# Nanobody mutations against an AsnC/Lrp ligand-binding domain

The target is the transcription regulator AsnC/Lrp ligand binding domain-containing protein from Candidatus Woykebacteria.

Target sequence: MVKAIVLIDCRVGKPTAVSSALRELMGHPKGNSSARVLAADSVTGPFDVIAAIESDTLDKIGQFVTDVIQNVDGVLRTETCLCLAA

Starting nanobody: QVQLAETGGGLVQPGGARTLSCAASESISSFVLMGWYRQAPGKPRELVAEIFRIGYINYGDSLKGRFTISRDNAANTVNLQMNNLAPEDTALYYCNAERRIDDIPYDYWGQGTQVTVSS

In silico complex, binder last:
Amino acid sequence: MVKAIVLIDCRVGKPTAVSSALRELMGHPKGNSSARVLAADSVTGPFDVIAAIESDTLDKIGQFVTDVIQNVDGVLRTETCLCLAA
Amino acid sequence: QVQLAETGGGLVQPGGARTLSCAASESISSFVLMGWYRQAPGKPRELVAEIFRIGYINYGDSLKGRFTISRDNAANTVNLQMNNLAPEDTALYYCNAERRIDDIPYDYWGQGTQVTVSS
């Protein structure tokens, strides 16, 4: 499994709506399943929302960020950080 | 007791089409996620298609452009349109639904419907 942390900048007034929309995509792994949101929170600091996502391949992480997260209303830009193995 | 019932399986010629339907015993709006999985003999179960309650759709890697998942709220079903079927699509197809109660995920599975594409 590949895990990533996505740092999200939002339009003014949108962080709570963005984190709520991403939480609707939460799920648990089922066999050879697609990317899942593990957590999404509005935060303080230089970004507005932090999401954790998981998939079985790096390509699916990239597709999920591009096709889903970046298209959520209120998202301006994202930075994807791949998690290193412990 | 959540029950999922799959219909629409059977024998089909190569290049043919099928629509699978999953009827749920409760409103499909109560599930955050519904989908179709398949398992061929000797292989692991794999995702075919899934649809989140908010409308996000995801497909299995090998199924691009041939399969379409949709939700029919009036019929209370989740449907899988399969086109251009090939022998490698032969499998037992399962409906799946996920609900969250107090942030705990619960999965429900149907008994499955067999799709057989003649070789």
């Amino acid at each position: 499994m590949v895990k990533a942390i996505v740092l999200i900048d939002c339009r003014v007034g949108k962080p709570t709506a963005v984190s709520s929309a991403l939480r609707e995509l939460m799920g648990h792994p089922k066999g050879n399943s697609s990317a899942r949101v593990l957590a999404a929170d509005s935060v303080t600091g230089p970004f507005d929302v932090i999401a954790a996502i998981e998939s079985d391949t790096l390509d699916k992480i990239g597709q999920f960020v591009t096709d889903v997260i970046q298209n959520v209303d209120g998202v301006l830009r994202t930075e994807t950080c791949l998690c290193l193995a412990a | 007791q959540v029950q999922l019932a799959e219909t629409g399986g059977g024998l089909v010629q190569p290049g043919g089409a099928r629509t699978l339907s999953c009827a749920a015993s409760e409103s499909i709006s109560s599930f955050v996620l519904m989908g179709w999985y398949r398992q061929a003999p000797g292989k692991p179960r794999e995702l075919v298609a899934e649809i989140f309650r908010i409308g996000y759709i995801n497909y299995g890697d090998s199924l691009k452009g041939r399969f379409t998942i949709s939700r029919d709220n009036a019929a209370n079903t989740v449907n899988l349109q399969m086109n251009n079927l090939a022998p490698e699509d032969t499998a037992l197809y399962y409906c799946n639904a996920e609900r969250r109660i107090d942030d705990i995920p619960y999965d429900y599975w149907g008994q499955g419907t067999q799709v057989t594409v003649s070789s």

Numbering is sequential along each chain, not by an antibody scheme. All structures and binding effects here are computed predictions rather than measurements.

The site centres on the target's helical Glu24 and Leu25, the following loop from Met26 to Ser34, and Arg36 on a strand. The nanobody approaches mainly through CDR2, CDR3 and its framework. Each mutant is built on and compared with the current lead, initially the starting nanobody, and its mutations are kept only where stated.

## p.Tyr56Glu

What happens when this CDR2 ring becomes an acid?

Result: Predicted binding is reduced. Tyr56 lies against the target's Leu25, Phe64 and Val68, a hydrophobic patch that probably suits a charge poorly. The mutant has no reliable pose, so its contacts are unknown.

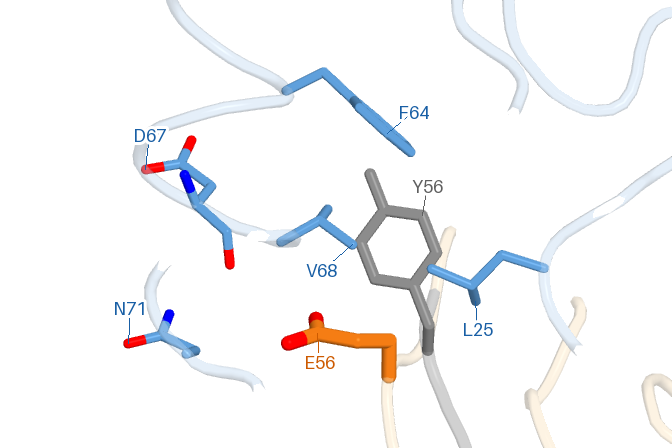
p.Tyr56Glu near target Leu25, Phe64 and Val68, with the old side chain gray, the new one orange and target residues blue. In every panel, a dashed line is a polar contact in that particular model; the text goes by what most predictions agree on, which may be fewer bonds.

## p.Glu98Gly

What follows from removing this CDR3 side chain?

Result: The mutant is predicted to bind more weakly. Its pose is uncertain, but glycine cannot reproduce Glu98's packing and salt bridge with target Lys30, a likely cause.

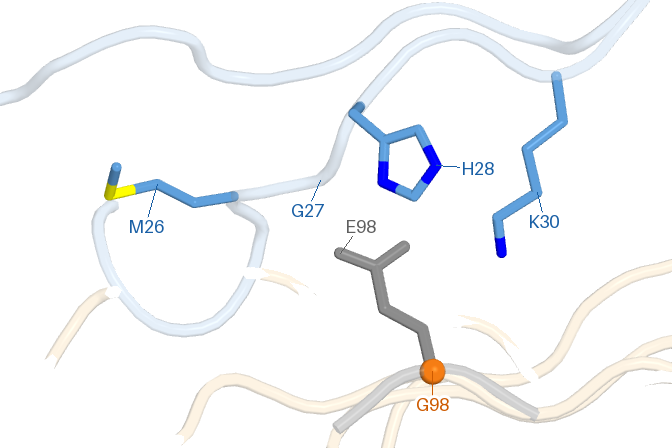
p.Glu98Gly overlaid on the earlier pose, near target His28 and Lys30.

## p.Asn96Phe and p.Glu98Ser

How do a ring and a small alcohol fare in CDR3?

Result: A weaker binder is expected, with no dependable pose. Asn96 hydrogen-bonds to target Lys30 and Glu98 pairs with its charge. Either loss could matter.

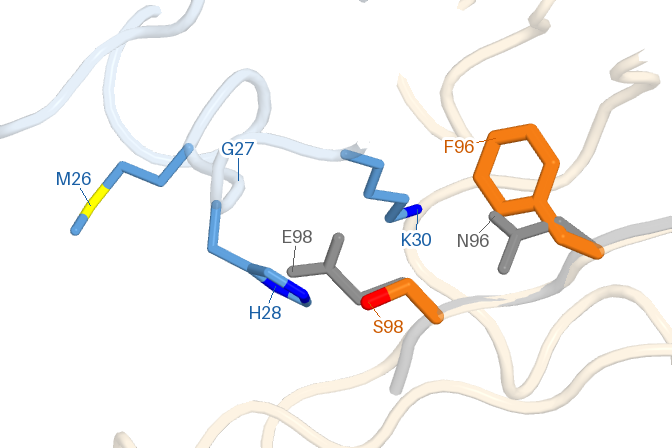
p.Asn96Phe and p.Glu98Ser overlaid on the earlier pose, near target His28 and Lys30.

## p.Phe52Ile and p.Tyr56Phe

What do two conservative CDR2 changes do?

Result: Predicted binding is reduced. Both original rings touch target Leu25. The replacements stay hydrophobic, so shape or the tyrosine hydroxyl may count, though the pose is too uncertain to tell.

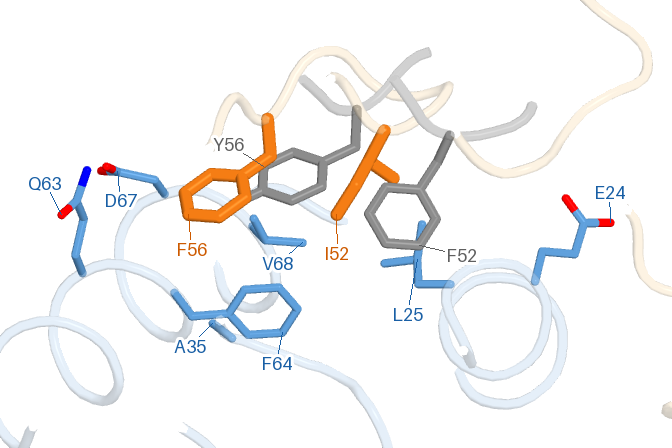
p.Phe52Ile and p.Tyr56Phe near target Leu25, Phe64 and Val68.

## p.Arg100Tyr

What if a ring replaces this CDR3 charge?

Result: Predicted binding is essentially unchanged, and the current lead stays. Tyrosine keeps arginine's contact with target Met26 and adds packing and a backbone hydrogen bond at Gly27. Nanobody Asn96, Glu98 and Asp107 stop packing on target Lys30, perhaps cancelling the gain.

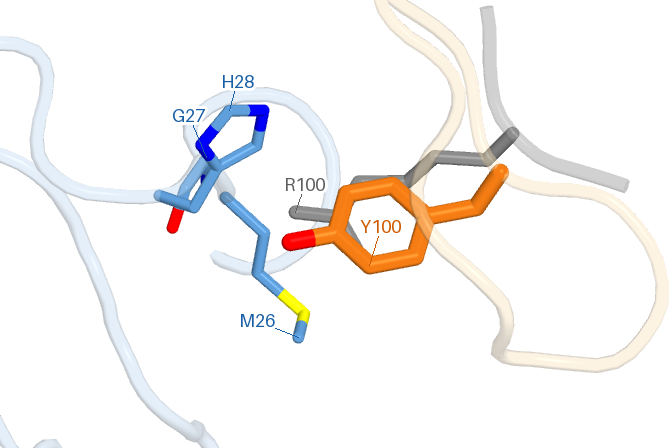
p.Arg100Tyr near target Met26, Gly27 and His28.

## p.Arg53Leu and p.Ile54Met

How does a more hydrophobic CDR2 tip perform?

Result: This mutant is expected to be a weaker binder. Leucine cannot form Arg53's salt bridge to target Glu24, and methionine may disturb Ile54's fit against Glu24 and Leu25. No clear pose emerges to test either idea.

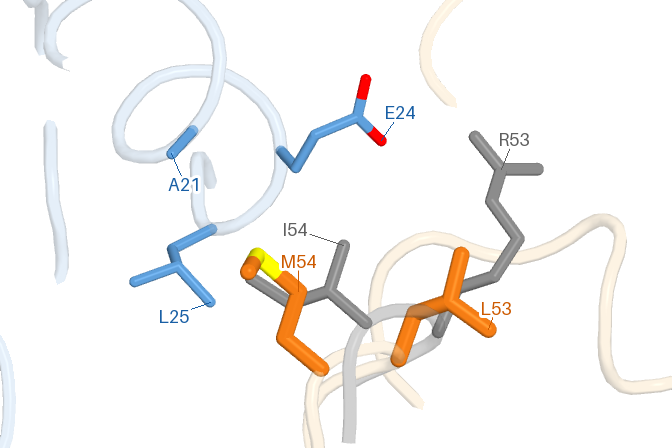
p.Arg53Leu and p.Ile54Met near target Glu24 and Leu25.

## p.Phe52Arg

What does a positive charge do at this CDR2 position?

Result: The nanobody is predicted to bind more weakly and cannot be placed reliably. Phe52 rests on target Leu25, which plausibly prefers a nonpolar ring.

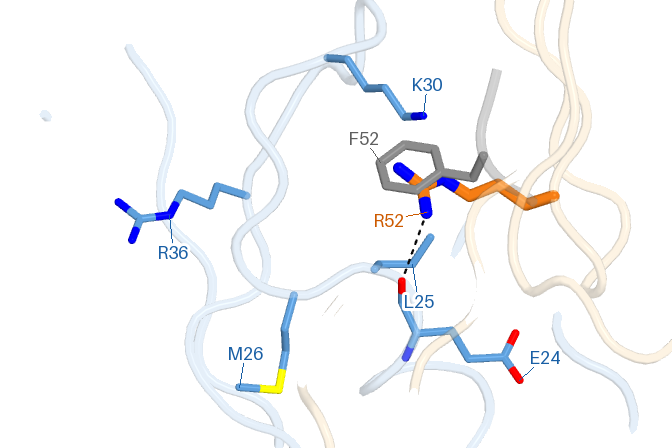
p.Phe52Arg near target Leu25, Lys30 and Arg36.

## p.Tyr56Trp and p.Glu98His

What comes of a larger CDR2 ring and a histidine in CDR3?

Result: Predicted binding is reduced, and the pose is unresolved. Tryptophan may fit the target's Leu25, Phe64 and Val68 patch poorly, while histidine removes an acidic partner of Lys30.

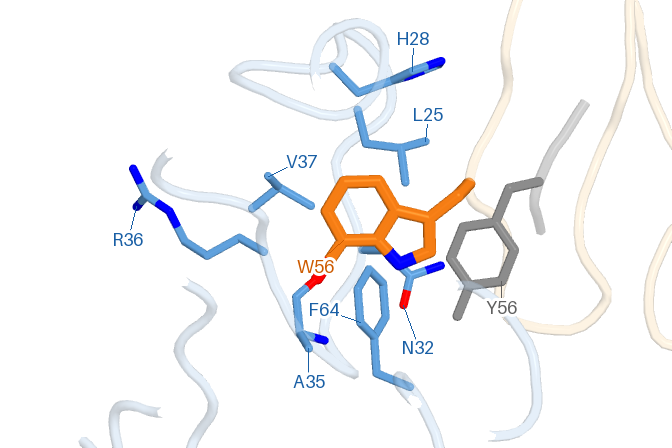
p.Tyr56Trp near target Leu25, Arg36 and Phe64.

## p.Asn58Ile and p.Asp107Leu

What if polar residues in CDR2 and CDR3 turn hydrophobic?

Result: Weaker binding is predicted, without a trustworthy pose. Asn58 hydrogen-bonds to target Ser34, while Asp107 hydrogen-bonds to His28 and forms a salt bridge with Lys30. Hydrocarbon side chains can make none of these bonds.

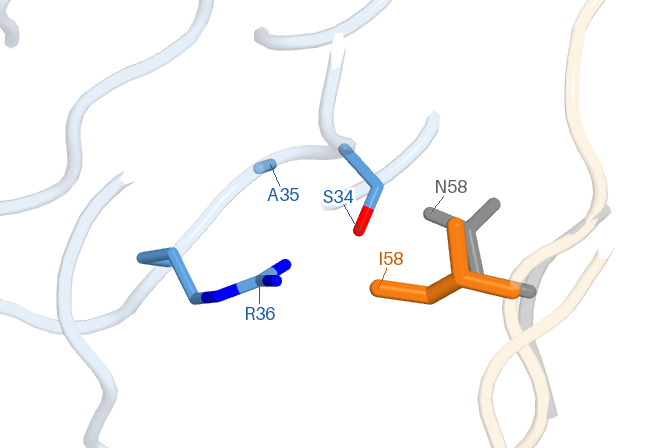
p.Asn58Ile overlaid on the earlier pose, near target Ser34 and Arg36.

## p.Asn58Ser and p.Asp107Gly

How do small residues fare at the same positions?

Result: Again a weaker binder is expected, its pose uncertain. Serine might still hydrogen-bond to target Ser34, but glycine offers Lys30 no charge. Losing the acid is a possible shared cause, though neither pair isolates it.

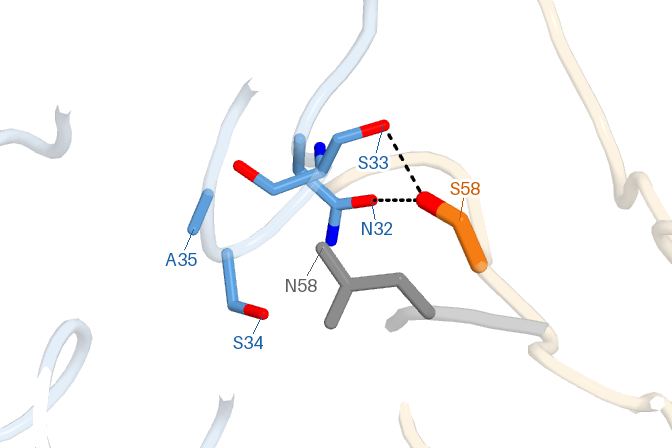
p.Asn58Ser near target Asn32, Ser33 and Ser34.

## p.Pro105Tyr

What follows when this CDR3 proline becomes aromatic?

Result: Predicted binding is improved, making this the current lead. Proline touches only target His28, whereas tyrosine also covers Met26 and Gly27. Nanobody Leu47 gains a backbone hydrogen bond to target Asn32, and Glu98 a salt bridge to Arg36. These gains appear to outweigh lost packing by Tyr56 on Leu25 and by Asn96 and Glu98 on Lys30.

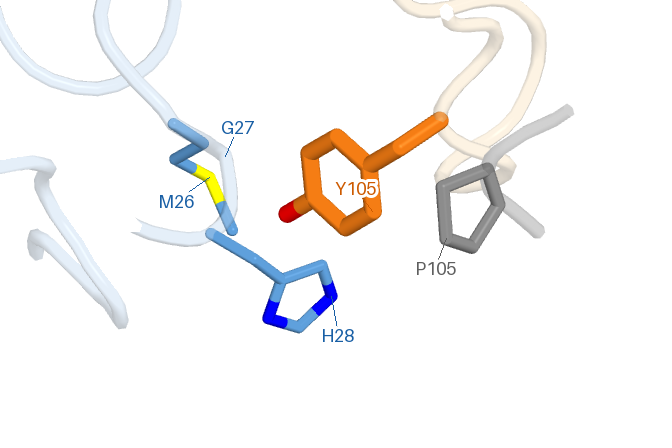
p.Pro105Tyr near target Met26, Gly27 and His28.

## p.Phe31Leu and p.Leu33Tyr

What happens when CDR1 loses one ring and gains another?

Result: The mutant is predicted to bind much more tightly and becomes the current lead. Position 31 has no steady contact either way. Leu33 only grazes target Arg36, but tyrosine packs against it, as aromatic rings often do with arginine. Nanobody Arg100 gains a salt bridge to target Glu24, while Leu47's bond to Asn32 and Glu50's bridge to Arg36 disappear. Neither mutation is tested alone.

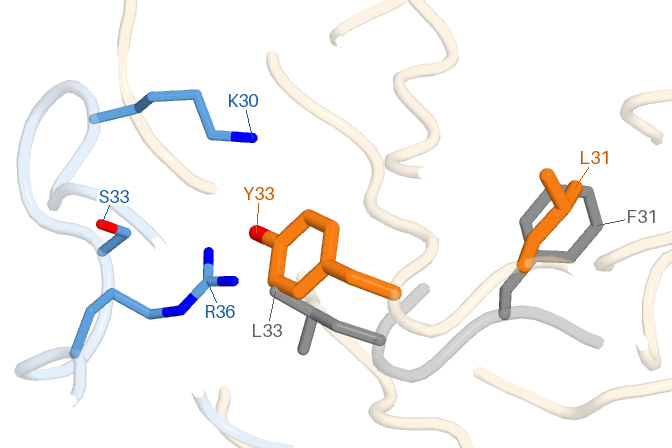
p.Phe31Leu and p.Leu33Tyr with target Lys30, Ser33 and Arg36.

## p.Phe52Leu and p.Arg53Gln

How does CDR2 respond to giving up a ring and a charge?

Result: Predicted binding is sharply reduced, with no credible pose. Phe52 now touches target Leu25 and Arg36, which leucine may cover less well. Glutamine cannot keep Arg53's salt bridge to Glu24.

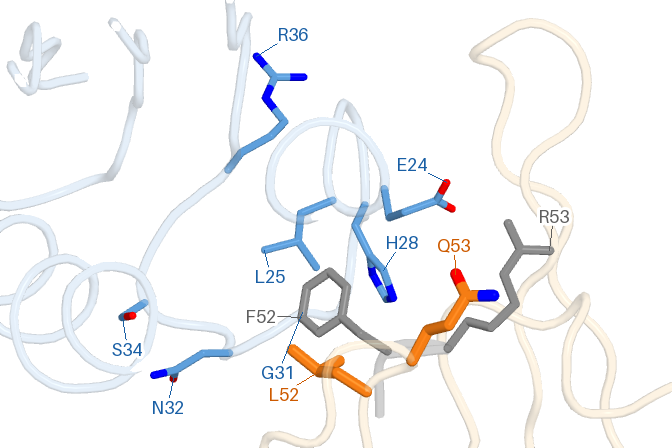
p.Phe52Leu and p.Arg53Gln near target Glu24, Leu25 and Arg36.

## p.Arg100Leu

What does a branched hydrophobic residue do here in CDR3?

Result: A much weaker binder is expected. Arg100 packs against target Arg23 and pairs with Glu24, whereas leucine just brushes Arg23, suggesting too little reach. Nanobody Asn58 also loses its packing on target Ser34.

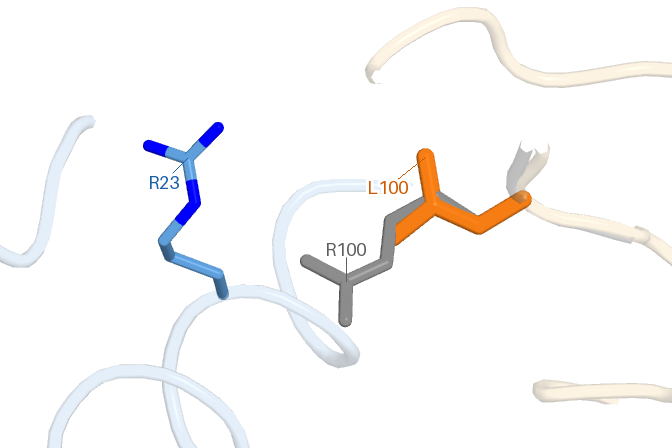
p.Arg100Leu near target Arg23, with the old binder overlaid on the new pose.

## p.Tyr33Ile and p.Tyr105Ile

What if isoleucines replace tyrosines in CDR1 and CDR3?

Result: Predicted binding is reduced. Ile33 still touches target Arg36, and Ile105 packs on Met26, Gly27 and His28, but Tyr105's hydrogen bond to the Arg23 backbone is gone. Nanobody Leu47, Glu50 and Glu98 gain polar contacts, so the contacts do not fully explain the decline.

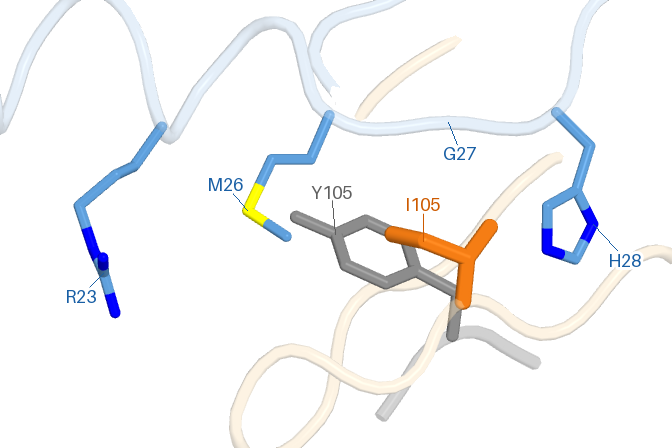
p.Tyr105Ile near target Arg23, Met26, Gly27 and His28.

## p.Tyr56Phe and p.Asp107Asn

What is the effect of removing a CDR2 hydroxyl and a CDR3 charge?

Result: The mutant is predicted to bind far more weakly, and its placement is uncertain. Phenylalanine could in principle keep Tyr56's packing on target Val68, but asparagine cannot keep Asp107's salt bridge to Lys30. Either change may contribute.

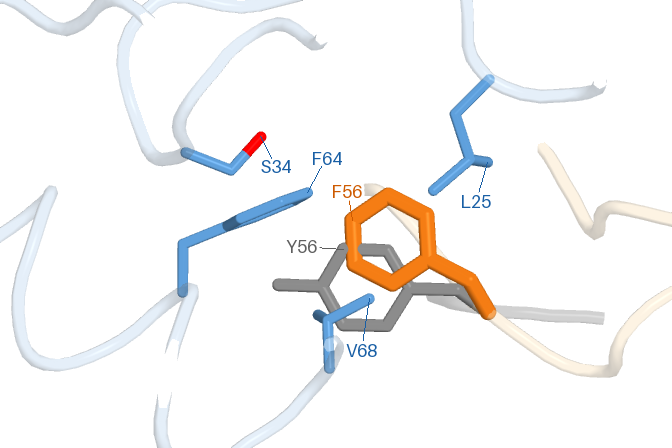
p.Tyr56Phe near target Leu25, Phe64 and Val68.

## p.Phe52Leu and p.Tyr105Phe

How does trimming aromatic residues in CDR2 and CDR3 turn out?

Result: Predicted binding is greatly reduced, leaving no reliable pose. Leucine removes the ring against target Leu25 and Arg36, and phenylalanine lacks a hydroxyl to offer the Arg23 backbone. Their separate effects are unknown.

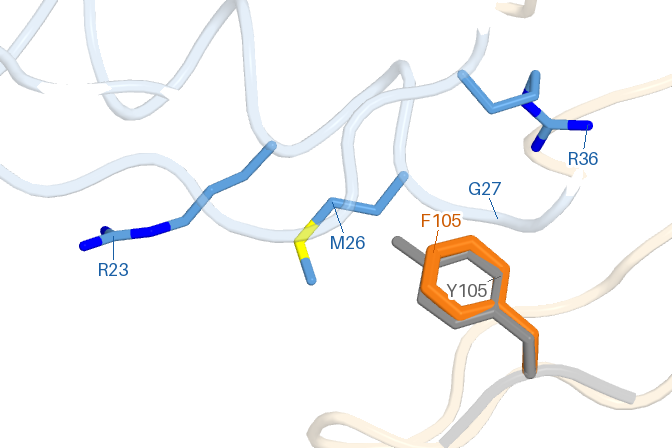
p.Tyr105Phe overlaid on the earlier pose, near target Arg23 and Met26.

## p.Arg100Met and p.Tyr105Asn

What do a flexible nonpolar chain and a small amide do in CDR3?

Result: This mutant is expected to be a stronger binder and becomes the current lead. Met100 gives up arginine's contacts with target Arg23 and Glu24 to pack on Met26. Asn105 trades tyrosine's Arg23 bond and Met26 packing for a hydrogen bond to the Met26 backbone, so the pair may complement each other. Nanobody Val32 gains packing on target Glu24 and Leu47 regains its Asn32 bond, while Asn58 loses packing on Ser34.

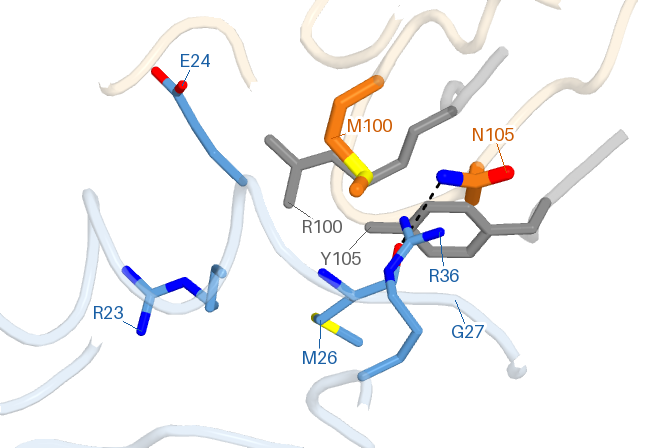
p.Arg100Met and p.Tyr105Asn near target Arg23, Glu24 and Met26.

## p.Met100Glu

What if this CDR3 position becomes acidic?

Result: Predicted binding is strongly reduced. Methionine's packing on target Met26 is lost, and glutamate only skims Glu24, where like charges probably repel.

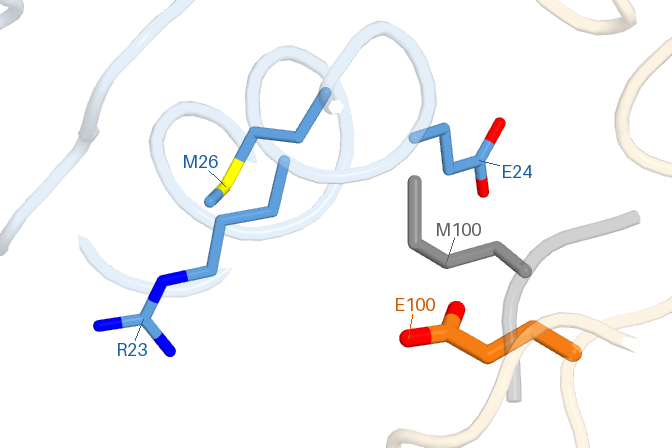
p.Met100Glu near target Arg23, Glu24 and Met26.

## The final design

The best design carries p.Phe31Leu, p.Leu33Tyr, p.Arg100Met and p.Pro105Asn. It is predicted to bind much more tightly than the start, with a confidently modelled interface.

Final sequence: QVQLAETGGGLVQPGGARTLSCAASESISSLVYMGWYRQAPGKPRELVAEIFRIGYINYGDSLKGRFTISRDNAANTVNLQMNNLAPEDTALYYCNAERMIDDINYDYWGQGTQVTVSS

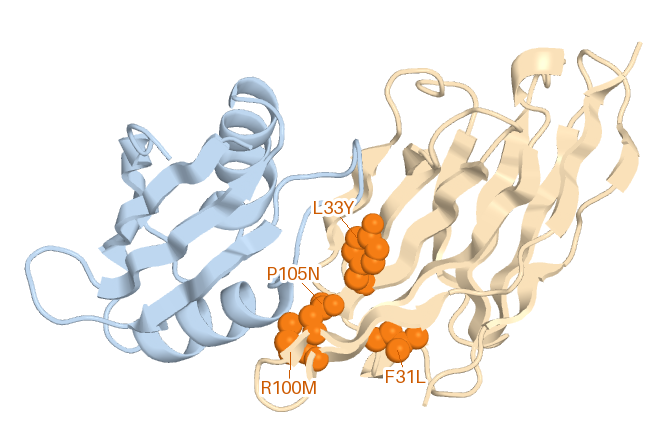
The final complex, with the target pale blue, the nanobody pale orange and side chains differing from the start as orange spheres.

## What this target wants from a binder

The predictions favor surrounding target Lys30 with the nanobody's acidic Glu98 and Asp107, polar Asn96, and framework rings Tyr37 and Trp109. Glu98 also pairs with target Arg36, Arg53 with Glu24, and Asp103 with Arg23. Nanobody Leu47 and Glu50 hydrogen-bond along target Asn32 to Ser34.

In CDR2, they favor Phe52 against target Leu25 and Arg36, hydrophobic Ile54 against Leu25, and Tyr56 against Asp67 and Val68. Target Met26 is best served by flexible Met100 together with hydrogen-bonding Asn105. Leu31 and Tyr33 are favored as a pair, although neither makes a steady contact in the final model.

The predictions argue against removing the acids facing Lys30, putting arginine at nanobody position 52 or glutamate at 56, and using leucine or glutamate at 100. Even conservative swaps at 52 and 56 deserve caution, though these are tested only alongside other mutations.